Interviewer: A methionine sits in a loop of the target, with two more close by in the sequence. The target is subunit IIA of a PTS sugar transporter from Lactobacillales: MNLKQAFIENDSIRLGLSADTWQEAVQLAVQPLIDSGAVTSAYYDAIIASTEKYGPYYVLMPGMAMPHAEEGRGVTRNAFALVTLTKAVTFSAGKEVSFLLTLAATDPSIHTTVAIP

The starting design is a 72-residue minibinder: SEEAIYRALLFYANILFYLLRELADDEESDVVEELRRKLERAQKGESSIESLRRLFRELRDEITEVAEEMQQ

Predicted complex (target, then binder):
Amino acid sequence: MNLKQAFIENDSIRLGLSADTWQEAVQLAVQPLIDSGAVTSAYYDAIIASTEKYGPYYVLMPGMAMPHAEEGRGVTRNAFALVTLTKAVTFSAGKEVSFLLTLAATDPSIHTTVAIP
Amino acid sequence: SEEAIYRALLFYANILFYLLRELADDEESDVVEELRRKLERAQKGESSIESLRRLFRELRDEITEVAEEMQQ
Repeated sequence: MNLKQAFIENDSIRLGLSADTWQEAVQLAVQPLIDSGAVTSAYYDAIIASTEKYGPYYVLMPGMAMPHAEEGRGVTRNAFALVTLTKAVTFSAGKEVSFLLTLAATDPSIHTTVAIP
Repeated sequence: SEEAIYRALLFYANILFYLLRELADDEESDVVEELRRKLERAQKGESSIESLRRLFRELRDEITEVAEEMQQ
């Protein structure tokens, strides 16, 4: 099963949702992975705790967040979930977010290898 | 530092491109190849931070478009 098919079968793309707070936005972003069994609610808790301790480090530019925790607490398998919001939600430091790509990894190592032809 | 910012942006751009490549179909092959070439230049250090931020936004927009098509 390829990644595209996995996204469809696990309902891991949810567009046009609404949240009033950044905590709600993160919950929405993690929820597809909780629903599919890729993570437990402990992963959500870890992301919230890290955000409260260090600020929203996974927001590198306006509009986009890539929620993740440094360790695989509550992660059962590698997975992504994509959530978009109809209205941007303000994270701390005035960072507005409407595109959330949640990363779940069992290994904190770099996950990306770009195939160069 | 400026180098640290560049490396962080590049790390996330690689993740976005991997996602786009896996979700896109043959009809999107031209735009995916264009974005791959921009990412390749960034990997070689031939891009500015501003260009890398622009690439980041292009990847986001294309992923969103593909995701919307998948939901139809």

How does it meet that methionine?

Designer: That is the target's Met64, flanked by Met61 and Met66, and the binder's first and third helices lie against this greasy stretch. All the structures and binding outcomes here are computed, not measured. Each variant edits the best binder so far, which we call the reference.

Interviewer: Does a variant with Phe11Tyr and Arg57Tyr bind more tightly than the starting design?

Designer: Yes, it is predicted to, and it becomes the reference. On the first helix, position 11 trades the target's Ile110 for Thr112. On the third, Tyr57 keeps arginine's contact with the target's Met61 and adds a hydrogen bond to the Pro62 backbone. The binder's Tyr12 also gains a hydrogen bond to the target's His68. Tyrosine offers both a ring and a hydroxyl, which may suit this loop, but neither edit can be credited alone.

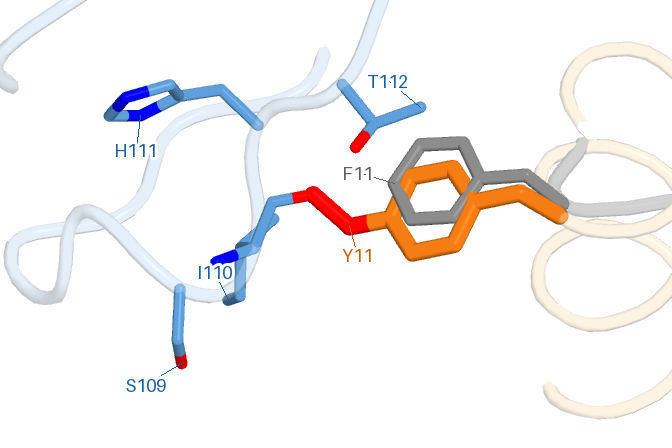
Phe11Tyr near the target's Ile110 and Thr112, with the old side chain gray, the new one orange and target residues blue. Dashes in these pictures mark polar contacts in a single prediction; the text counts only contacts that most of the models share.

Interviewer: Can a Phe56Tyr variant out-bind that reference?

Designer: Yes, in the prediction it can, so the edit is carried forward. Either ring on the third helix rests against the target's Met61 and Met64. The binder's Ala8 now reaches the target's Leu60, while Tyr12 loses its new hydrogen bond. The added hydroxyl is the only chemical change, but these contacts don't explain its benefit.

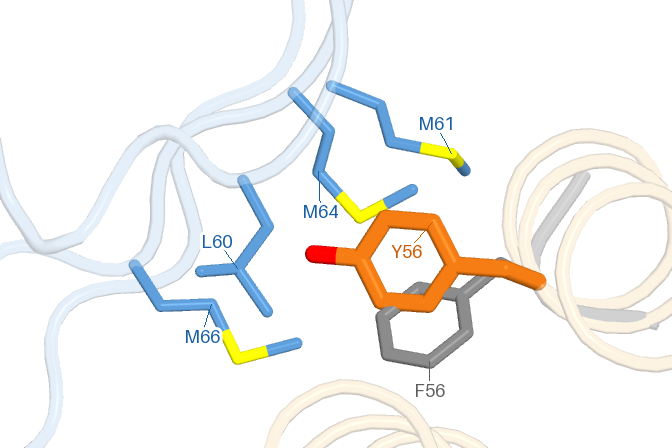
Phe56Tyr beside the target's Leu60, Met61, Met64 and Met66.

Interviewer: Are Tyr12Leu and Ala13Ser expected to increase affinity?

Designer: No, a large decrease is expected. Both are on the first helix, where position 13 has no lasting target contact either way. Leu12 keeps the target's Leu60 and Met66 but loses His68, and the binder's Leu9, Ile15 and Leu16 lose contacts too. The helix may sit less snugly, and serine also favors helices less than alanine does.

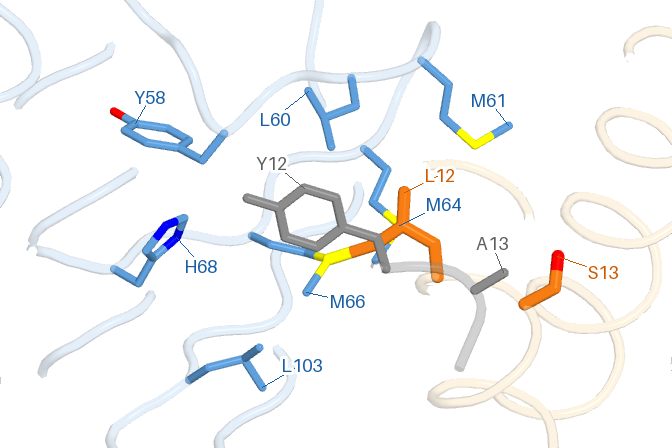
Tyr12Leu and Ala13Ser, with the target's Leu60, Met66 and His68.

Interviewer: With Leu16Arg, Glu22Gln and Gln71Arg, does it bind more tightly?

Designer: No, far less tightly by prediction, and no reliable arrangement emerges. In the reference, the first helix sets Leu16 against the target's Met64 and Met66, and Glu22 against Leu3. On the third helix, Gln71 hydrogen-bonds to the backbone of the target's Ile13. A charge among methionines is a plausible culprit, though the edits aren't separated.

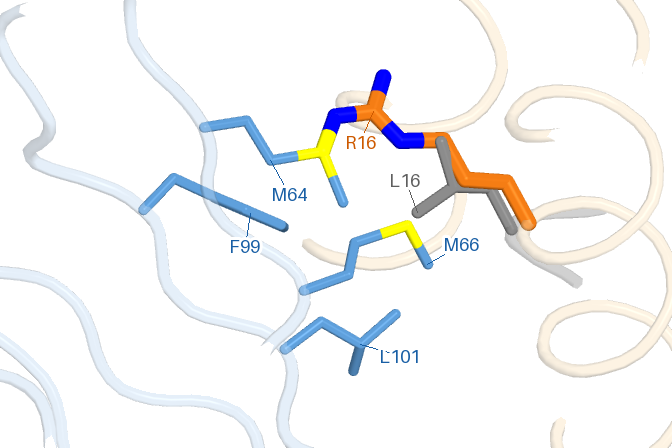
Leu16Arg among the target's Met64, Met66, Phe99 and Leu101.

Interviewer: Can Ile5Glu with Tyr12Leu beat the reference?

Designer: No, it is predicted to fall short. Position 5, early in the first helix, stays clear of the target with either side chain. Leu12 again holds the target's Leu60 and Met66 and gives up His68. In this arrangement, leucine seems to surrender the ring's reach without gaining anything, although Glu5 could contribute.

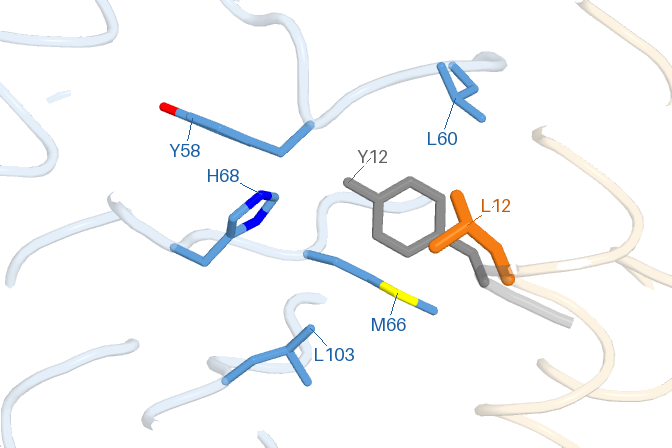
Tyr12Leu near the target's Leu60, Met66 and His68.

Interviewer: Should Phe17Ile, Leu19Tyr and Gln71Met raise affinity?

Designer: No real change is expected, so the reference stays. On the first helix, position 17 remains out of contact, while Tyr19 adds the target's Phe80 and Leu82 to leucine's partners, Phe7 and Leu101. Met71 still touches the target's Ile13 and Leu15 but cannot keep glutamine's hydrogen bond. The binder's Leu23 also lets go of the target's Lys4. Gains and losses may cancel.

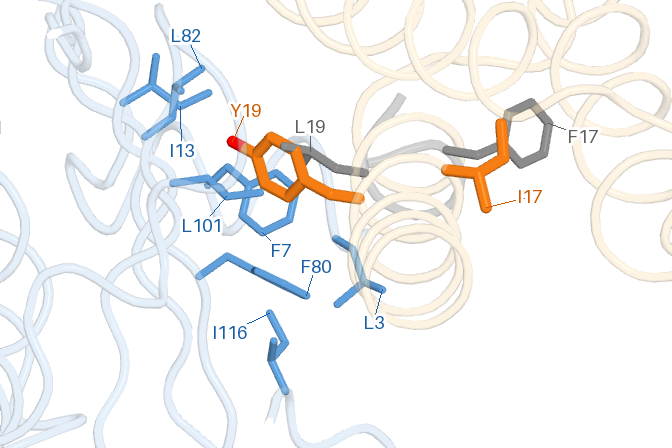
Leu19Tyr and Phe17Ile, with the target's Phe7, Phe80, Leu82 and Leu101.

Interviewer: Does the Ile15Gly variant bind more tightly?

Designer: No, its modelled binding is much weaker. Ile15 reaches from the first helix to the target's Phe80 and Leu103, and glycine holds neither. This lone edit probably leaves a gap against a hydrophobic surface, and glycine may loosen the helix as well.

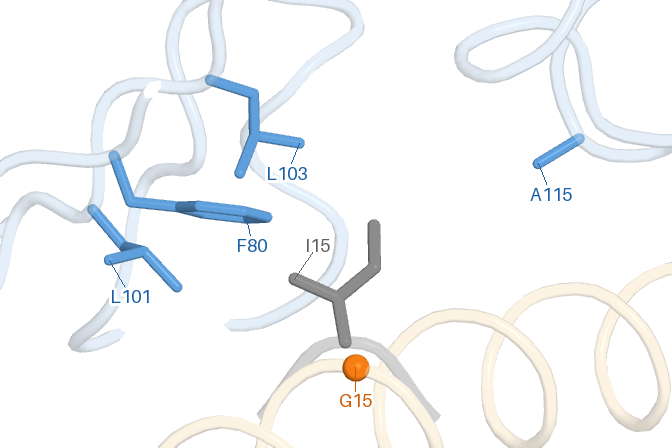
Ile15Gly near the target's Phe80, Leu101 and Leu103.

Interviewer: Can Tyr18Val outdo the reference?

Designer: No, the prediction puts it behind. Tyr18, a turn further along that helix, leans on the target's Phe80, while valine finds no stable partner. The binder's Leu23 and Ala67 change contacts too. Valine is probably too short to replace the ring.

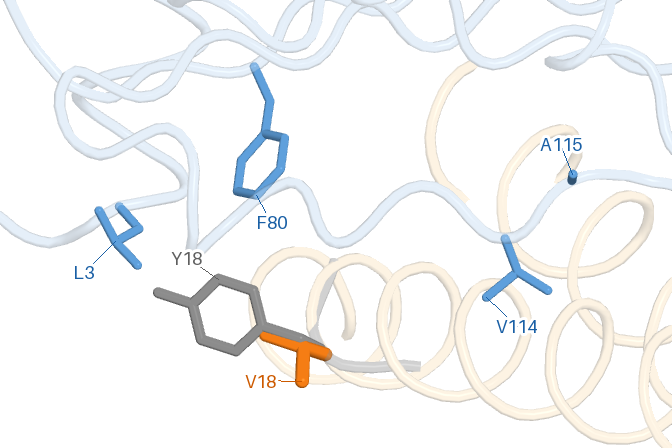
Tyr18Val near the target's Leu3 and Phe80.

Interviewer: Is higher affinity expected from Leu16Ala, Tyr56Arg and Met70Ala?

Designer: No, a steep drop is expected, with no trustworthy placement on the target. In the reference, the binder's Leu16 and Tyr56 share the target's methionine loop, and Met70, late in the third helix, meets the target's Lys4, Ile8 and Ile13. These edits strip hydrophobic bulk from both regions and add a charge, so the blame can't be assigned.

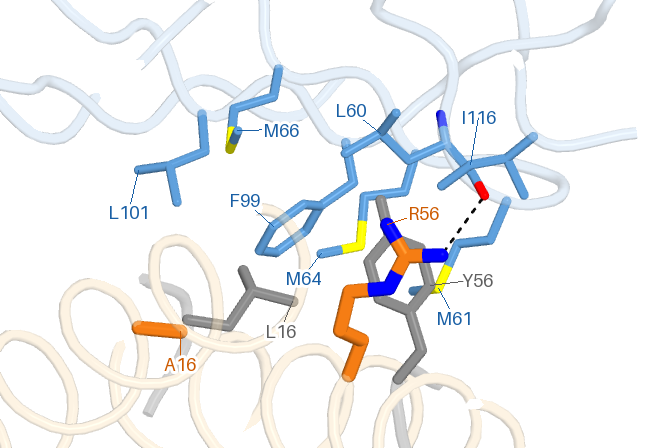
Tyr56Arg and Leu16Ala around the target's Met61, Met64 and Met66.

Interviewer: Do Leu23Tyr, Tyr56Gln and Met70Asn tighten binding?

Designer: No, they are computed to weaken it greatly. Leu23, toward the end of the first helix, touches the target's Lys4 and Phe7 and makes a backbone hydrogen bond with Lys4. Tyrosine gives all that up for the target's Ile13. Gln56 still meets the target's Met61 and Met64, but Asn70 drops out of contact. Polar amides probably cover these greasy patches poorly, though the change at 23 could matter as much.

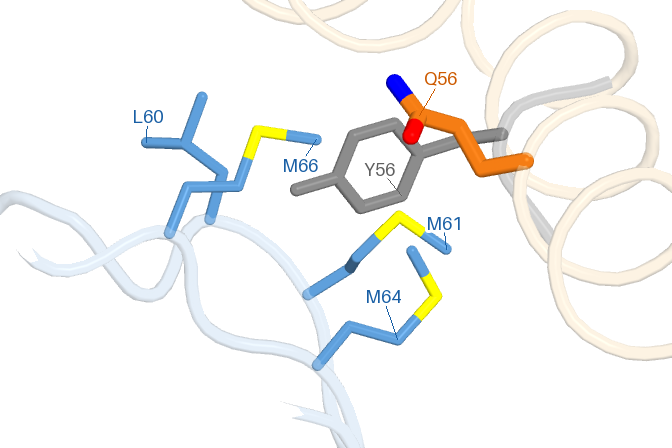
Tyr56Gln beside the target's Met61 and Met64.

Interviewer: Can a variant with Tyr12Gly, Arg21Val and Glu22Pro out-bind the reference?

Designer: No, it is predicted to fall far short. Gly12 only grazes the target's Met66, losing Leu60 and His68. Position 21 has no regular partner before or after, and Pro22 keeps the target's Leu3. Besides the lost contacts, putting glycine and proline into the first helix is likely to destabilize it.

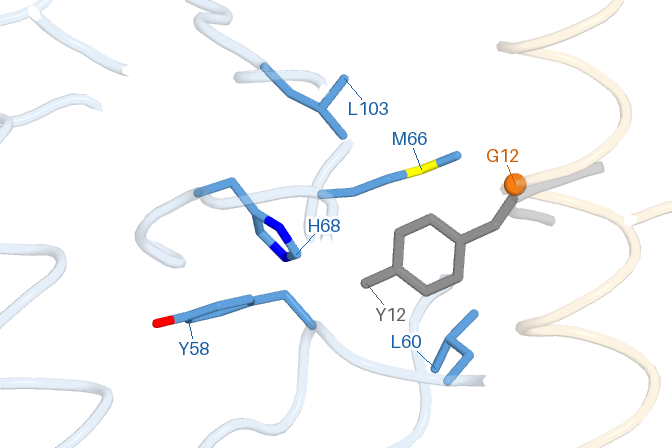
Tyr12Gly near the target's Leu60, Met66 and His68.

Interviewer: Would Leu23Ala, Arg60Met and Ile63Phe be expected to increase affinity?

Designer: No, a large loss is expected. Ala23 just brushes the target's Lys4, without the hydrogen bond or the Phe7 contact. On the third helix, Met60 keeps arginine's partners, the target's Met64 and Phe99, and Phe63 adds Leu82 to its Phe99 contact. Meanwhile the binder's Leu16 and Tyr18 lose contacts. Shrinking Leu23 may be costly, or the new ring may crowd the interface.

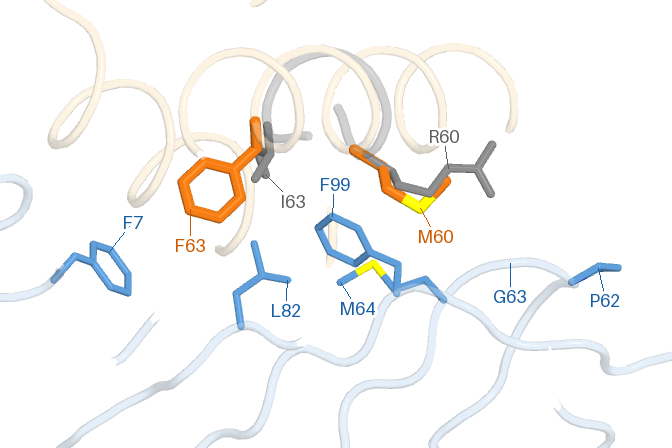
Arg60Met and Ile63Phe near the target's Met64, Leu82 and Phe99.

Interviewer: With Tyr56Arg and Glu68Asp, is binding tighter?

Designer: No, it is predicted to be far weaker, and the binder has no dependable position. The reference's Glu68, on the third helix, lies against the target's Leu15, and aspartate is shorter. Both variants with Arg56 fail to settle, which suggests that a charge suits the target's Met61 and Met64 poorly, though that edit never appears alone.

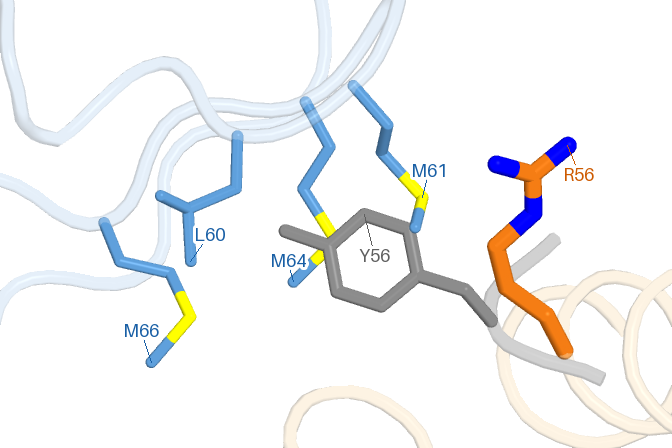
Tyr56Arg beside the target's Leu60, Met61 and Met64.

Interviewer: Can Tyr12Leu, Glu40Gln and Arg60Ile together beat the reference?

Designer: Yes, the prediction says they can, and this variant becomes the reference. The binder shifts on the target. Leu12 loses the target's His68 but now meets Met61 as well as Leu60 and Met66. Ile60 keeps the target's Phe99 and leaves Met64, while position 40, on the second helix, stays out of contact. The binder's Tyr11, Ile15 and Leu16 gain the target's Leu60, Met66 and Phe99 respectively, though Ile15 leaves Phe80.

Leu12 appeared earlier in variants predicted to be weaker, so its value seems to depend on context. Replacing the long, charged Arg60 may allow a fit that suits leucine, but that is an inference.

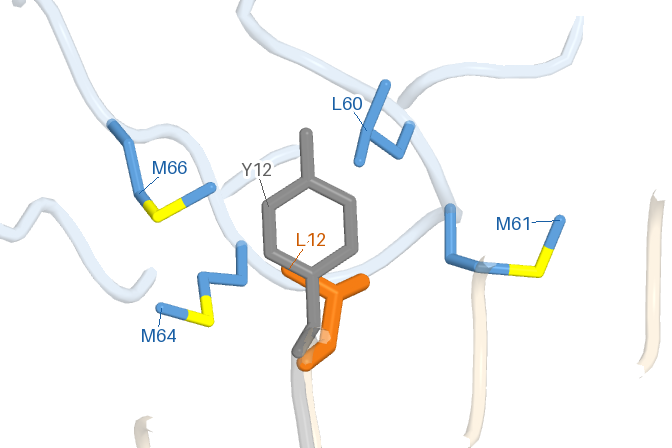
Tyr12Leu, with the old binder laid onto the new pose, beside the target's Leu60, Met61, Met64 and Met66.

Interviewer: Are Gln40Glu and Met70Val expected to add affinity?

Designer: No appreciable change is expected, and the reference stands. Restoring Glu40 makes no contact, hinting that this position mattered little in the previous gain. Val70 keeps the target's Ile8 but loses Lys4 and Ile13, and the binder's Ala67 picks up that isoleucine. A smaller hydrophobic side chain seems adequate here.

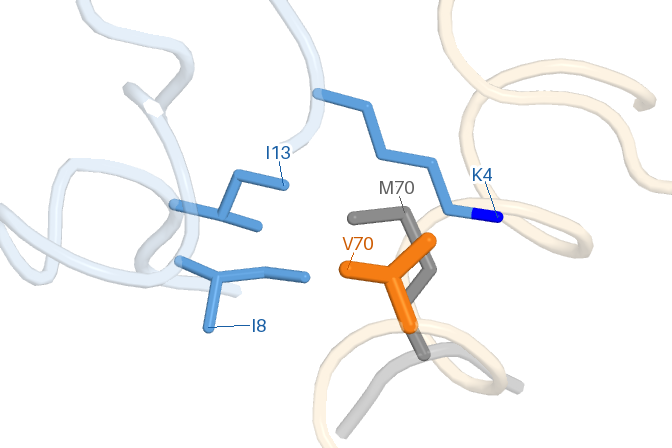
Met70Val near the target's Lys4, Ile8 and Ile13.

Interviewer: Does the Arg7Ala variant bind more tightly?

Designer: No, about as tightly by prediction, so it isn't kept. Position 7 on the first helix has no persistent target contact with either residue. Alanine suits a helix, and the arginine appears dispensable.

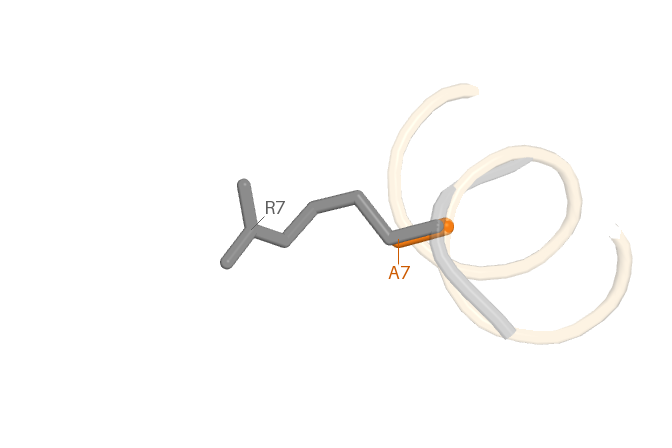
Arg7Ala, with no target residue close enough to be drawn.

Interviewer: Can Tyr18Phe out-bind the reference?

Designer: No, it is a predicted tie, and Tyr18 stays. In the shifted arrangement, either ring only skims the target's Leu3, so the hydroxyl seems to contribute little.

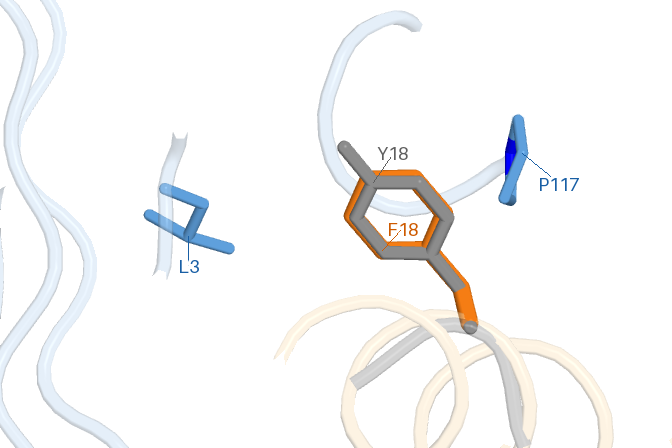
Tyr18Phe near the target's Leu3 and Pro117.

Interviewer: Which design comes out best overall?

Designer: The one carrying Phe11Tyr, Tyr12Leu, Glu40Gln, Phe56Tyr, Arg57Tyr and Arg60Ile. It is predicted to bind far better than the start, with a confidently modelled interface. Its sequence is: SEEAIYRALLYLANILFYLLRELADDEESDVVEELRRKLQRAQKGESSIESLRRLYYELIDEITEVAEEMQQ

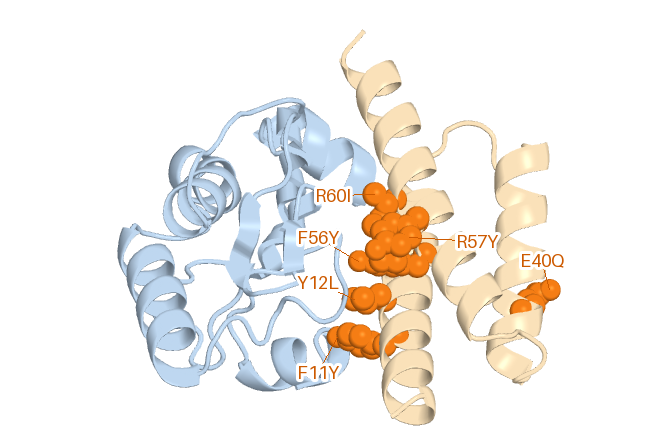
The whole final complex, with the target pale blue, the binder pale orange and side chains that differ from the start as orange spheres.

Interviewer: So what does this target want from a binder?

Designer: The predictions favor hydrophobic cover for its methionine loop, with hydrogen bonds to the backbone. The binder's Leu12, Ile15 and Leu16 cover the target's Leu60 and the methionines. Tyrosines suit binder positions 56 and 57: in the final model, Tyr56 hydrogen-bonds to the backbone of the target's Met61, Pro62 and Met64, and Tyr57 to that of Pro62. The binder's Tyr11 does likewise at the target's Val114.

Further along, the binder's Leu19 and Leu23 cover the target's Phe7, and Ile60 and Ile63 meet its Phe99. Binder position 70 appears to want a hydrophobic side chain by the target's Ile8, with Gln71 bonding to the Ile13 backbone. A ring at binder position 18 is the safer choice, while 7 and 40 look tolerant.

The predictions argue against glycine at binder position 15. Less firmly, because those edits came in groups, they disfavor glycine at 12, proline at 22, arginine at 16 or 56, glutamine at 56, and giving up leucine at 16 or 23. They also suggest judging a side chain together with its neighbors, since leucine at 12 appears in both weaker variants and the best one.